A nanobody against 3-hydroxyacyl-CoA dehydrogenase

This site on a protostome 3-hydroxyacyl-CoA dehydrogenase mixes aliphatic side chains and tyrosines with a few polar groups, spread over helices and a loop. A binder has to shield the oily surface from water without burying polar atoms that have no partner. All structures and binding effects here are computed by a model rather than measured.

Target sequence, possibly one domain of the enzyme: MIFSDTPGFIVNRLLVPYLLEAVRMIERGDATAEDIDTAMKLGAGYPMGPIELLDYVGLDTSKYIVDGWKKRYPNEPSFKTSELLNKIVSEGKLGKKTGAGFYNYKK

Starting nanobody: QVQLVESGGGSVQAGGSLRLSCAASGNTRNVFAYGWFRQAPGKEREGVAALSLIPDKAYYADSVKGRFTVSLDNAKNTVYLQMNSLKPEDTALYYCAASDVILLANPLNPRWYNYWGQGTQVTVSA

Predicted complex (target, then binder):
Amino acid sequence: MIFSDTPGFIVNRLLVPYLLEAVRMIERGDATAEDIDTAMKLGAGYPMGPIELLDYVGLDTSKYIVDGWKKRYPNEPSFKTSELLNKIVSEGKLGKKTGAGFYNYKK
Amino acid sequence: QVQLVESGGGSVQAGGSLRLSCAASGNTRNVFAYGWFRQAPGKEREGVAALSLIPDKAYYADSVKGRFTVSLDNAKNTVYLQMNSLKPEDTALYYCAASDVILLANPLNPRWYNYWGQGTQVTVSA
């Protein structure tokens, strides 16, 4: 990963920790996936909430991205992996592309 | 790292067609947009067409809408730009680019692309 001061690096450098913290909120029981996505879209004007974005990216791809950032920055707490994300991936629930991720898309 | 190799450029008379190809290799799993950009002598590089993969959507500069089509062959990791009804003002060096930006609001802006090919020349005679 080339980087450190390009606009694209800056977006991902901020976005990856934000996505992980949204997952951690679910893990802690702070909020549901639906409430988090609604709050970010309506409250902050995001075009897509963080949990639905993870499902669109694909949770296997999301985990791959997170693991890469953790490898590059092993001492940064903001890139700590999520047990919930790992569990959903291990169950084969990879997001919209498989019909289920954090949300259920089958119907 | 992602490597991009363009091909298919050349000379054609106005009204003609060309298809540009861009073979992507390396760590393409992290690519969330492909873009075609062009630069004419003395001008800034400008976005021509882009394909966002999340959601899967094509974007076109106003000057090429209806004439150009961008597409991706996932099996070959190859991005295409079909250019029809070519005009002399389409003459430029055309670049393929890729972006690893997860949430990208403006895929036609070159500032968001961090992987670039070497370019392929397109020349359209009057």

Numbering is sequential along each chain, not by an antibody scheme. Residues belong to the nanobody unless marked as the target's. At the start, CDR1 lies against target V57, Y64 and I65, and CDR2 meets target Y56 and V57. CDR3 covers the target's helix from P7 to L15 and reaches its P47, L53 and I65, while the backbones of D100 and I102 hydrogen-bond to target N12. Each variant is made from, and compared with, the reference: the best design so far.

R29G+R111M replaces two arginines: R29 in CDR1 rests on target Y64, and R111 in CDR3 grazes target P7. The variant scores below the reference and has no reliable pose. Losing the side chain against the tyrosine could matter, but the two effects cannot be separated.

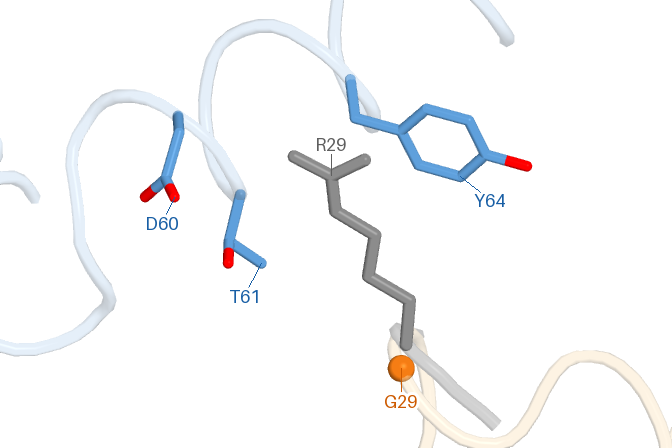
R29G near target D60, T61 and Y64, with the old side chain gray, the new one orange and the target blue. Only one of the repeated predictions is pictured each time, with dashes for its possible hydrogen bonds; the text follows the consensus of the predictions, so the two can differ.

R29K+F32R alters CDR1, where R29 touches target Y64 and F32 lies on target V57 and I65. The pair is predicted to be harmful, and the model cannot place it confidently. A charge on two aliphatic side chains is a plausible cause, though the lysine may contribute.

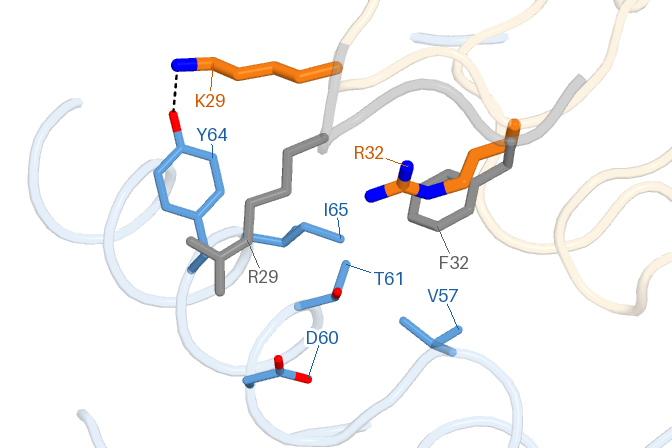
R29K+F32R with target V57, D60, T61, Y64 and I65.

L103M changes a CDR3 leucine that sits against target P47. It scores above the reference and is carried forward. The methionine keeps that contact and adds target L53, which I54 now touches too. A longer, unbranched side chain probably reaches further into this nonpolar patch.

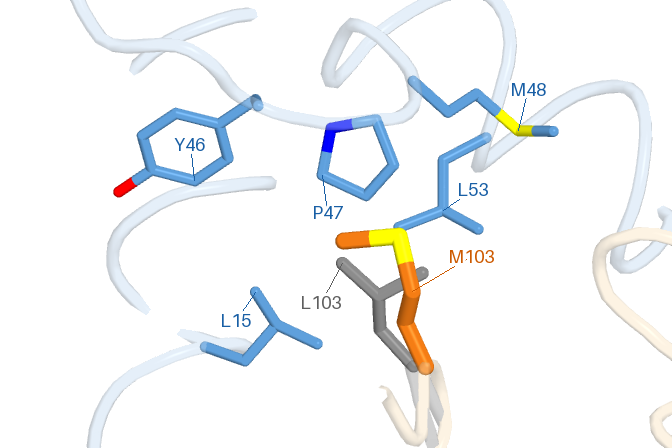
L103M among target L15, Y46, P47, M48 and L53.

F32I puts a β-branched residue in place of the ring on target V57 and I65. It scores far below the reference, with no dependable pose. Isoleucine is also hydrophobic, so shape or reach is the likely problem.

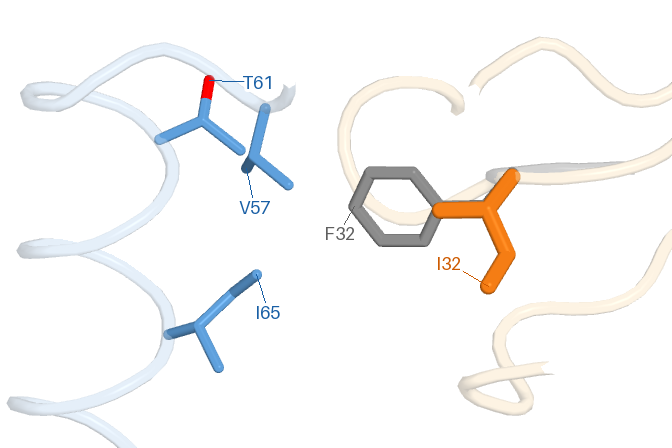
F32I, laid onto the earlier design's pose, with target V57, T61 and I65.

F32L exchanges the same ring, on target V57 and I65, for leucine. This is predicted to be harmful. L32 makes no lasting contact, and although P55 picks up target Y56, both I54 and I102 lose target L53. Leucine seems too short to bridge the gap that phenylalanine spans.

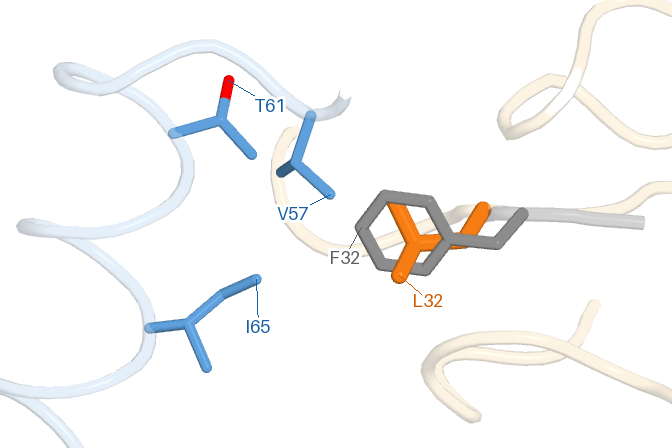
F32L with target V57, T61 and I65.

V101F enlarges a CDR3 valine that fits against target G8 and V11. The variant falls far below the reference and yields no trustworthy pose. Glycine lets a partner come very close to the helix backbone, which probably leaves no space for a ring.

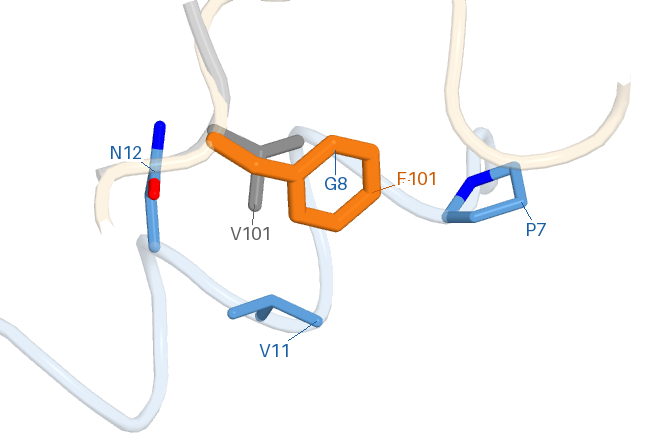
V101F beside target P7, G8, V11 and N12.

P55M replaces a CDR2 proline that has no consistent target contact. It scores far above the reference and takes its place. M55 lies on target M48, F32 gains target T61, and M103 gains target L15 and Y46. The hydrogen bond from N27 to target Y64 disappears, as does I54's contact with target L53. The added nonpolar contact likely helps, and removing proline may also let the loop settle differently.

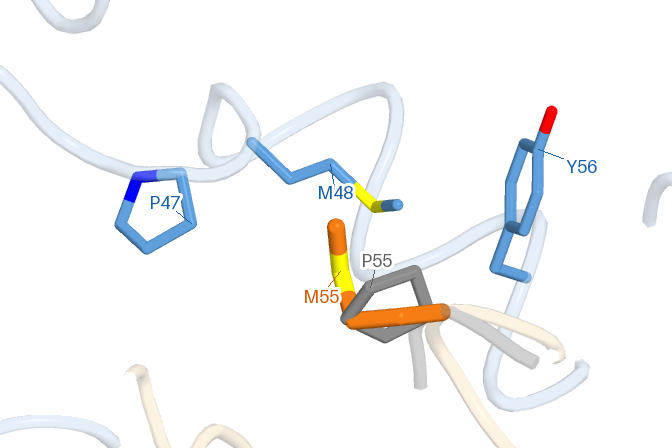
P55M near target P47, M48 and Y56.

F32Y adds a hydroxyl to the ring that now touches target V57, T61 and I65. The change is predicted to be very harmful, and the pose becomes uncertain. The hydroxyl may clash or be buried without a partner. Together with the earlier variants, this suggests a need for a flat, wholly nonpolar ring.

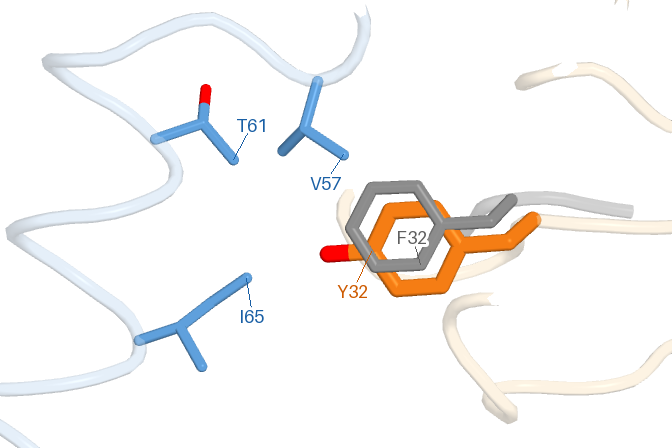
F32Y with target V57, T61 and I65.

N30F+W112F changes N30 in CDR1, which touches target Y64, and W112 in CDR3, which covers target P7 and V11. Scoring above the reference, the pair is carried forward. F30 spreads over target T61, Y64 and I65, while F112 keeps the tryptophan's partners. R29 trades a hydrogen bond to the backbone of target D60 for a salt bridge with that residue and a hydrogen bond to target T61, and M55 gains target P47. Fuller coverage by CDR1 is a reasonable explanation, but neither substitution is tested alone.

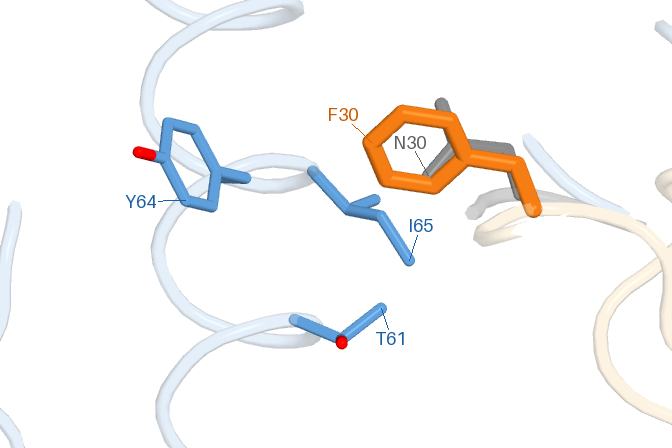
N30F against target T61, Y64 and I65.

I54F+V101Y introduces rings at I54 in CDR2, which touches target M48, Y56 and V57, and at V101, on target G8 and V11. The variant scores far below the reference and cannot be placed reliably. Given V101F, crowding by the tyrosine could be enough, so the effect of I54F remains unknown.

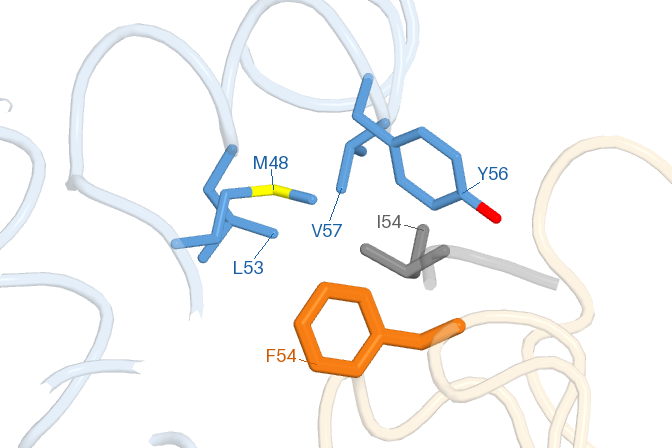
I54F with target M48, L53, Y56 and V57.

N114D puts a charge on a CDR3 position with no regular target contact. It scores level with the reference and is not kept. D114 touches target I2 and hydrogen-bonds to target T6, while D100 and Y115 also reach target I2. These contacts near the chain's end may only repay the cost of displacing water.

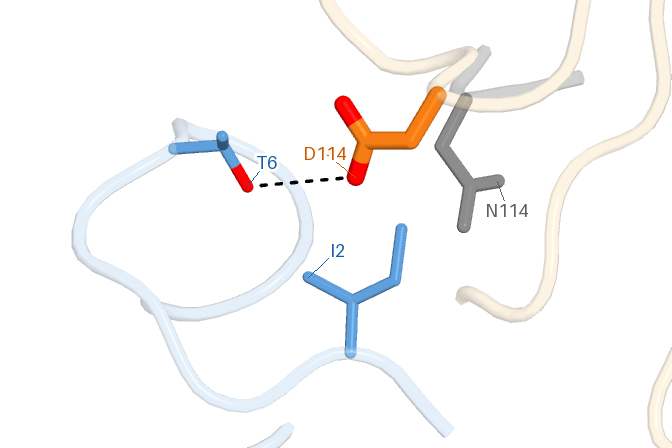
N114D near target I2 and T6.

D56E lengthens a CDR2 aspartate that makes no stable contact with the target. It is predicted to be harmless but no gain, so the reference stands. E56 lies on target Y56 and forms a salt bridge with target K96. Water competes well for charges, which may explain why the pairing adds so little.

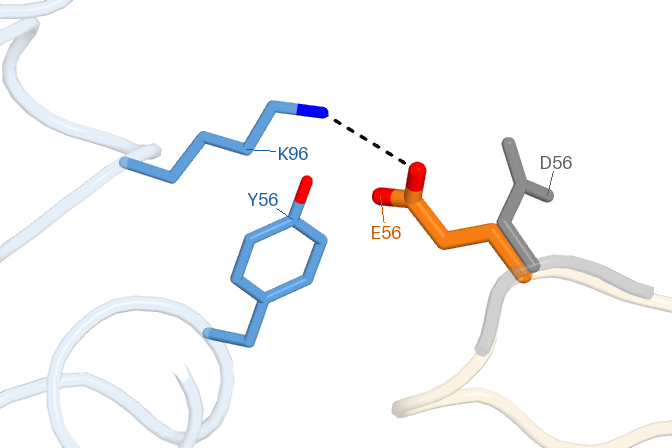
D56E with target Y56 and K96.

V101F, now made in the current reference, again replaces the valine on target G8 and V11. It scores far below the reference, without a credible pose. The intervening changes apparently open no extra room here.

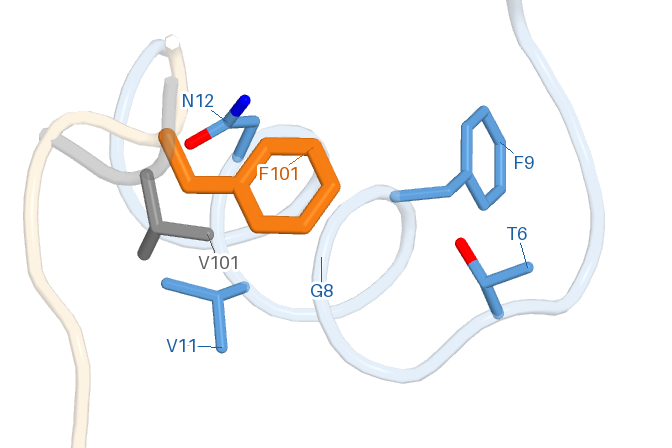
V101F with target T6, G8, F9, V11 and N12.

R111K keeps the charge of an arginine that now rests on target P7. It scores about the same as the reference and is dropped. The lysine only brushes target P7 and G8, suggesting that the arginine's contact contributes little.

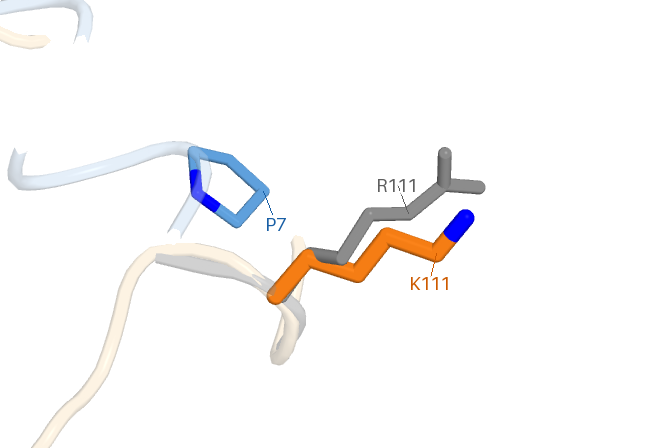
R111K beside target P7.

K57T removes a CDR2 charge with no persistent target contact. The substitution is predicted to be harmless, and the reference is unchanged. Threonine finds no partner either, as expected outside the interface.

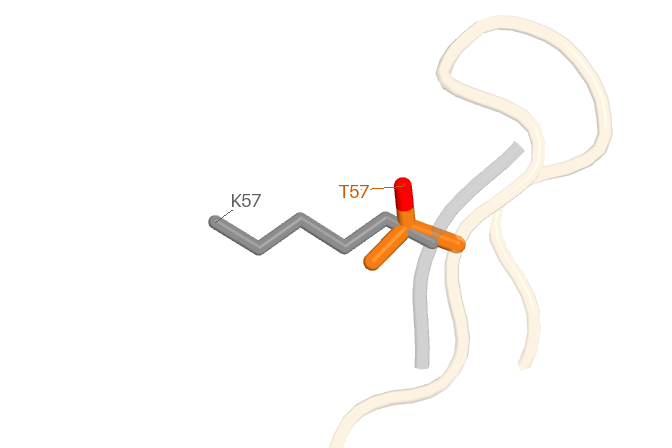
K57T, with no target residue close enough to be drawn.

V101L adds one carbon to the side chain on target G8 and V11. It is predicted to be very harmful. Leucine touches the same two residues, but F112 loses target V11 and M55 loses target P47. Even modest extra bulk seems to push neighboring contacts apart, in keeping with the aromatic variants.

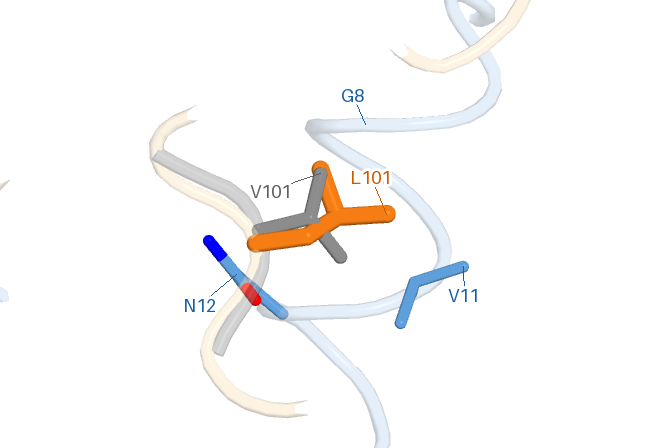
V101L with target G8, V11 and N12.

I54V trims the isoleucine on target M48, Y56 and V57. The variant scores on a par with the reference and is not adopted. Valine keeps target V57 and gains target L53 in place of the other two, so either branched side chain appears adequate.

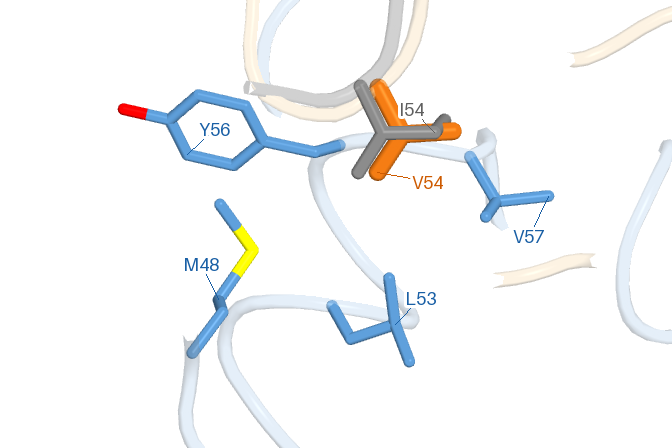
I54V with target M48, L53, Y56 and V57.

R29K+M103Y changes R29, which pairs with target D60 and touches target T61 and Y64, and M103, which lies among target L15, Y46, P47 and L53. It scores below the reference. K29 retains only target Y64, and Y103 only target P47 and L53. F30, F32 and I54 also lose target T61, V57 and M48, respectively. Either the lost polar bonds or a rigid ring's poorer fit could be responsible.

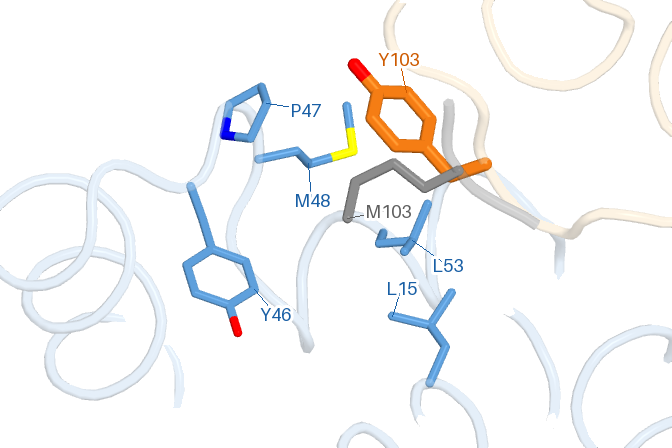
M103Y among target L15, Y46, P47, M48 and L53.

A105P replaces a CDR3 alanine that just skims target P47. It is predicted to be harmful and is not kept. P105 meets target V11, but F112 loses that residue and M103 loses target P47. Proline's constrained backbone probably reshapes the loop at their expense.

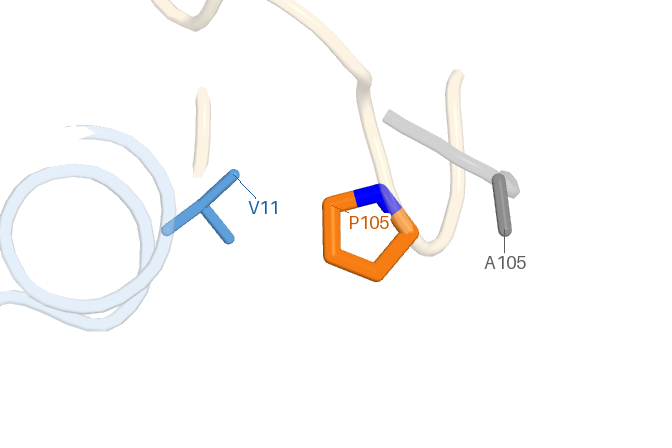
A105P near target V11, with the old binder laid onto the new pose.

The best design carries N30F+P55M+L103M+W112F. It scores far above the starting nanobody, and its interface is predicted with confidence.

Final sequence: QVQLVESGGGSVQAGGSLRLSCAASGNTRFVFAYGWFRQAPGKEREGVAALSLIMDKAYYADSVKGRFTVSLDNAKNTVYLQMNSLKPEDTALYYCAASDVIMLANPLNPRFYNYWGQGTQVTVSA

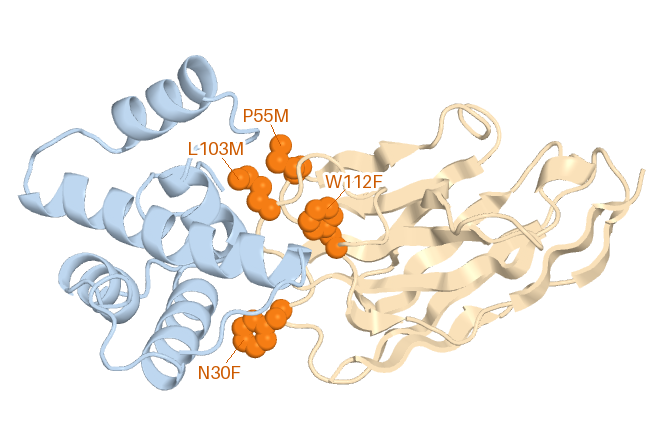
The whole final complex, with the target pale blue, the nanobody pale orange and the side chains that differ from the start as orange spheres.

For this target, the predictions favor closely fitted nonpolar side chains on all three loops. CDR1 is best served by F32 on target V57 and I65. The best design adds F30 over target T61, Y64 and I65 and keeps R29 paired with target D60, though neither is tested in isolation. Flexible methionines at 55 and 103 suit the target's Y46 to M48 loop and the leucines nearby, and position 54 accepts isoleucine or valine. CDR3 needs the compact V101 against target G8, and it retains the backbone hydrogen bonds from D100 and I102 to target N12 and an aromatic residue at 112 on target P7 and V11.

The predictions argue against anything larger than valine at 101, aliphatic or polar replacements for F32, and proline at 55 or 105. The polar substitutions at 56, 57, 111 and 114 are tolerated but bring no predicted gain in binding, even where they add a salt bridge or hydrogen bond.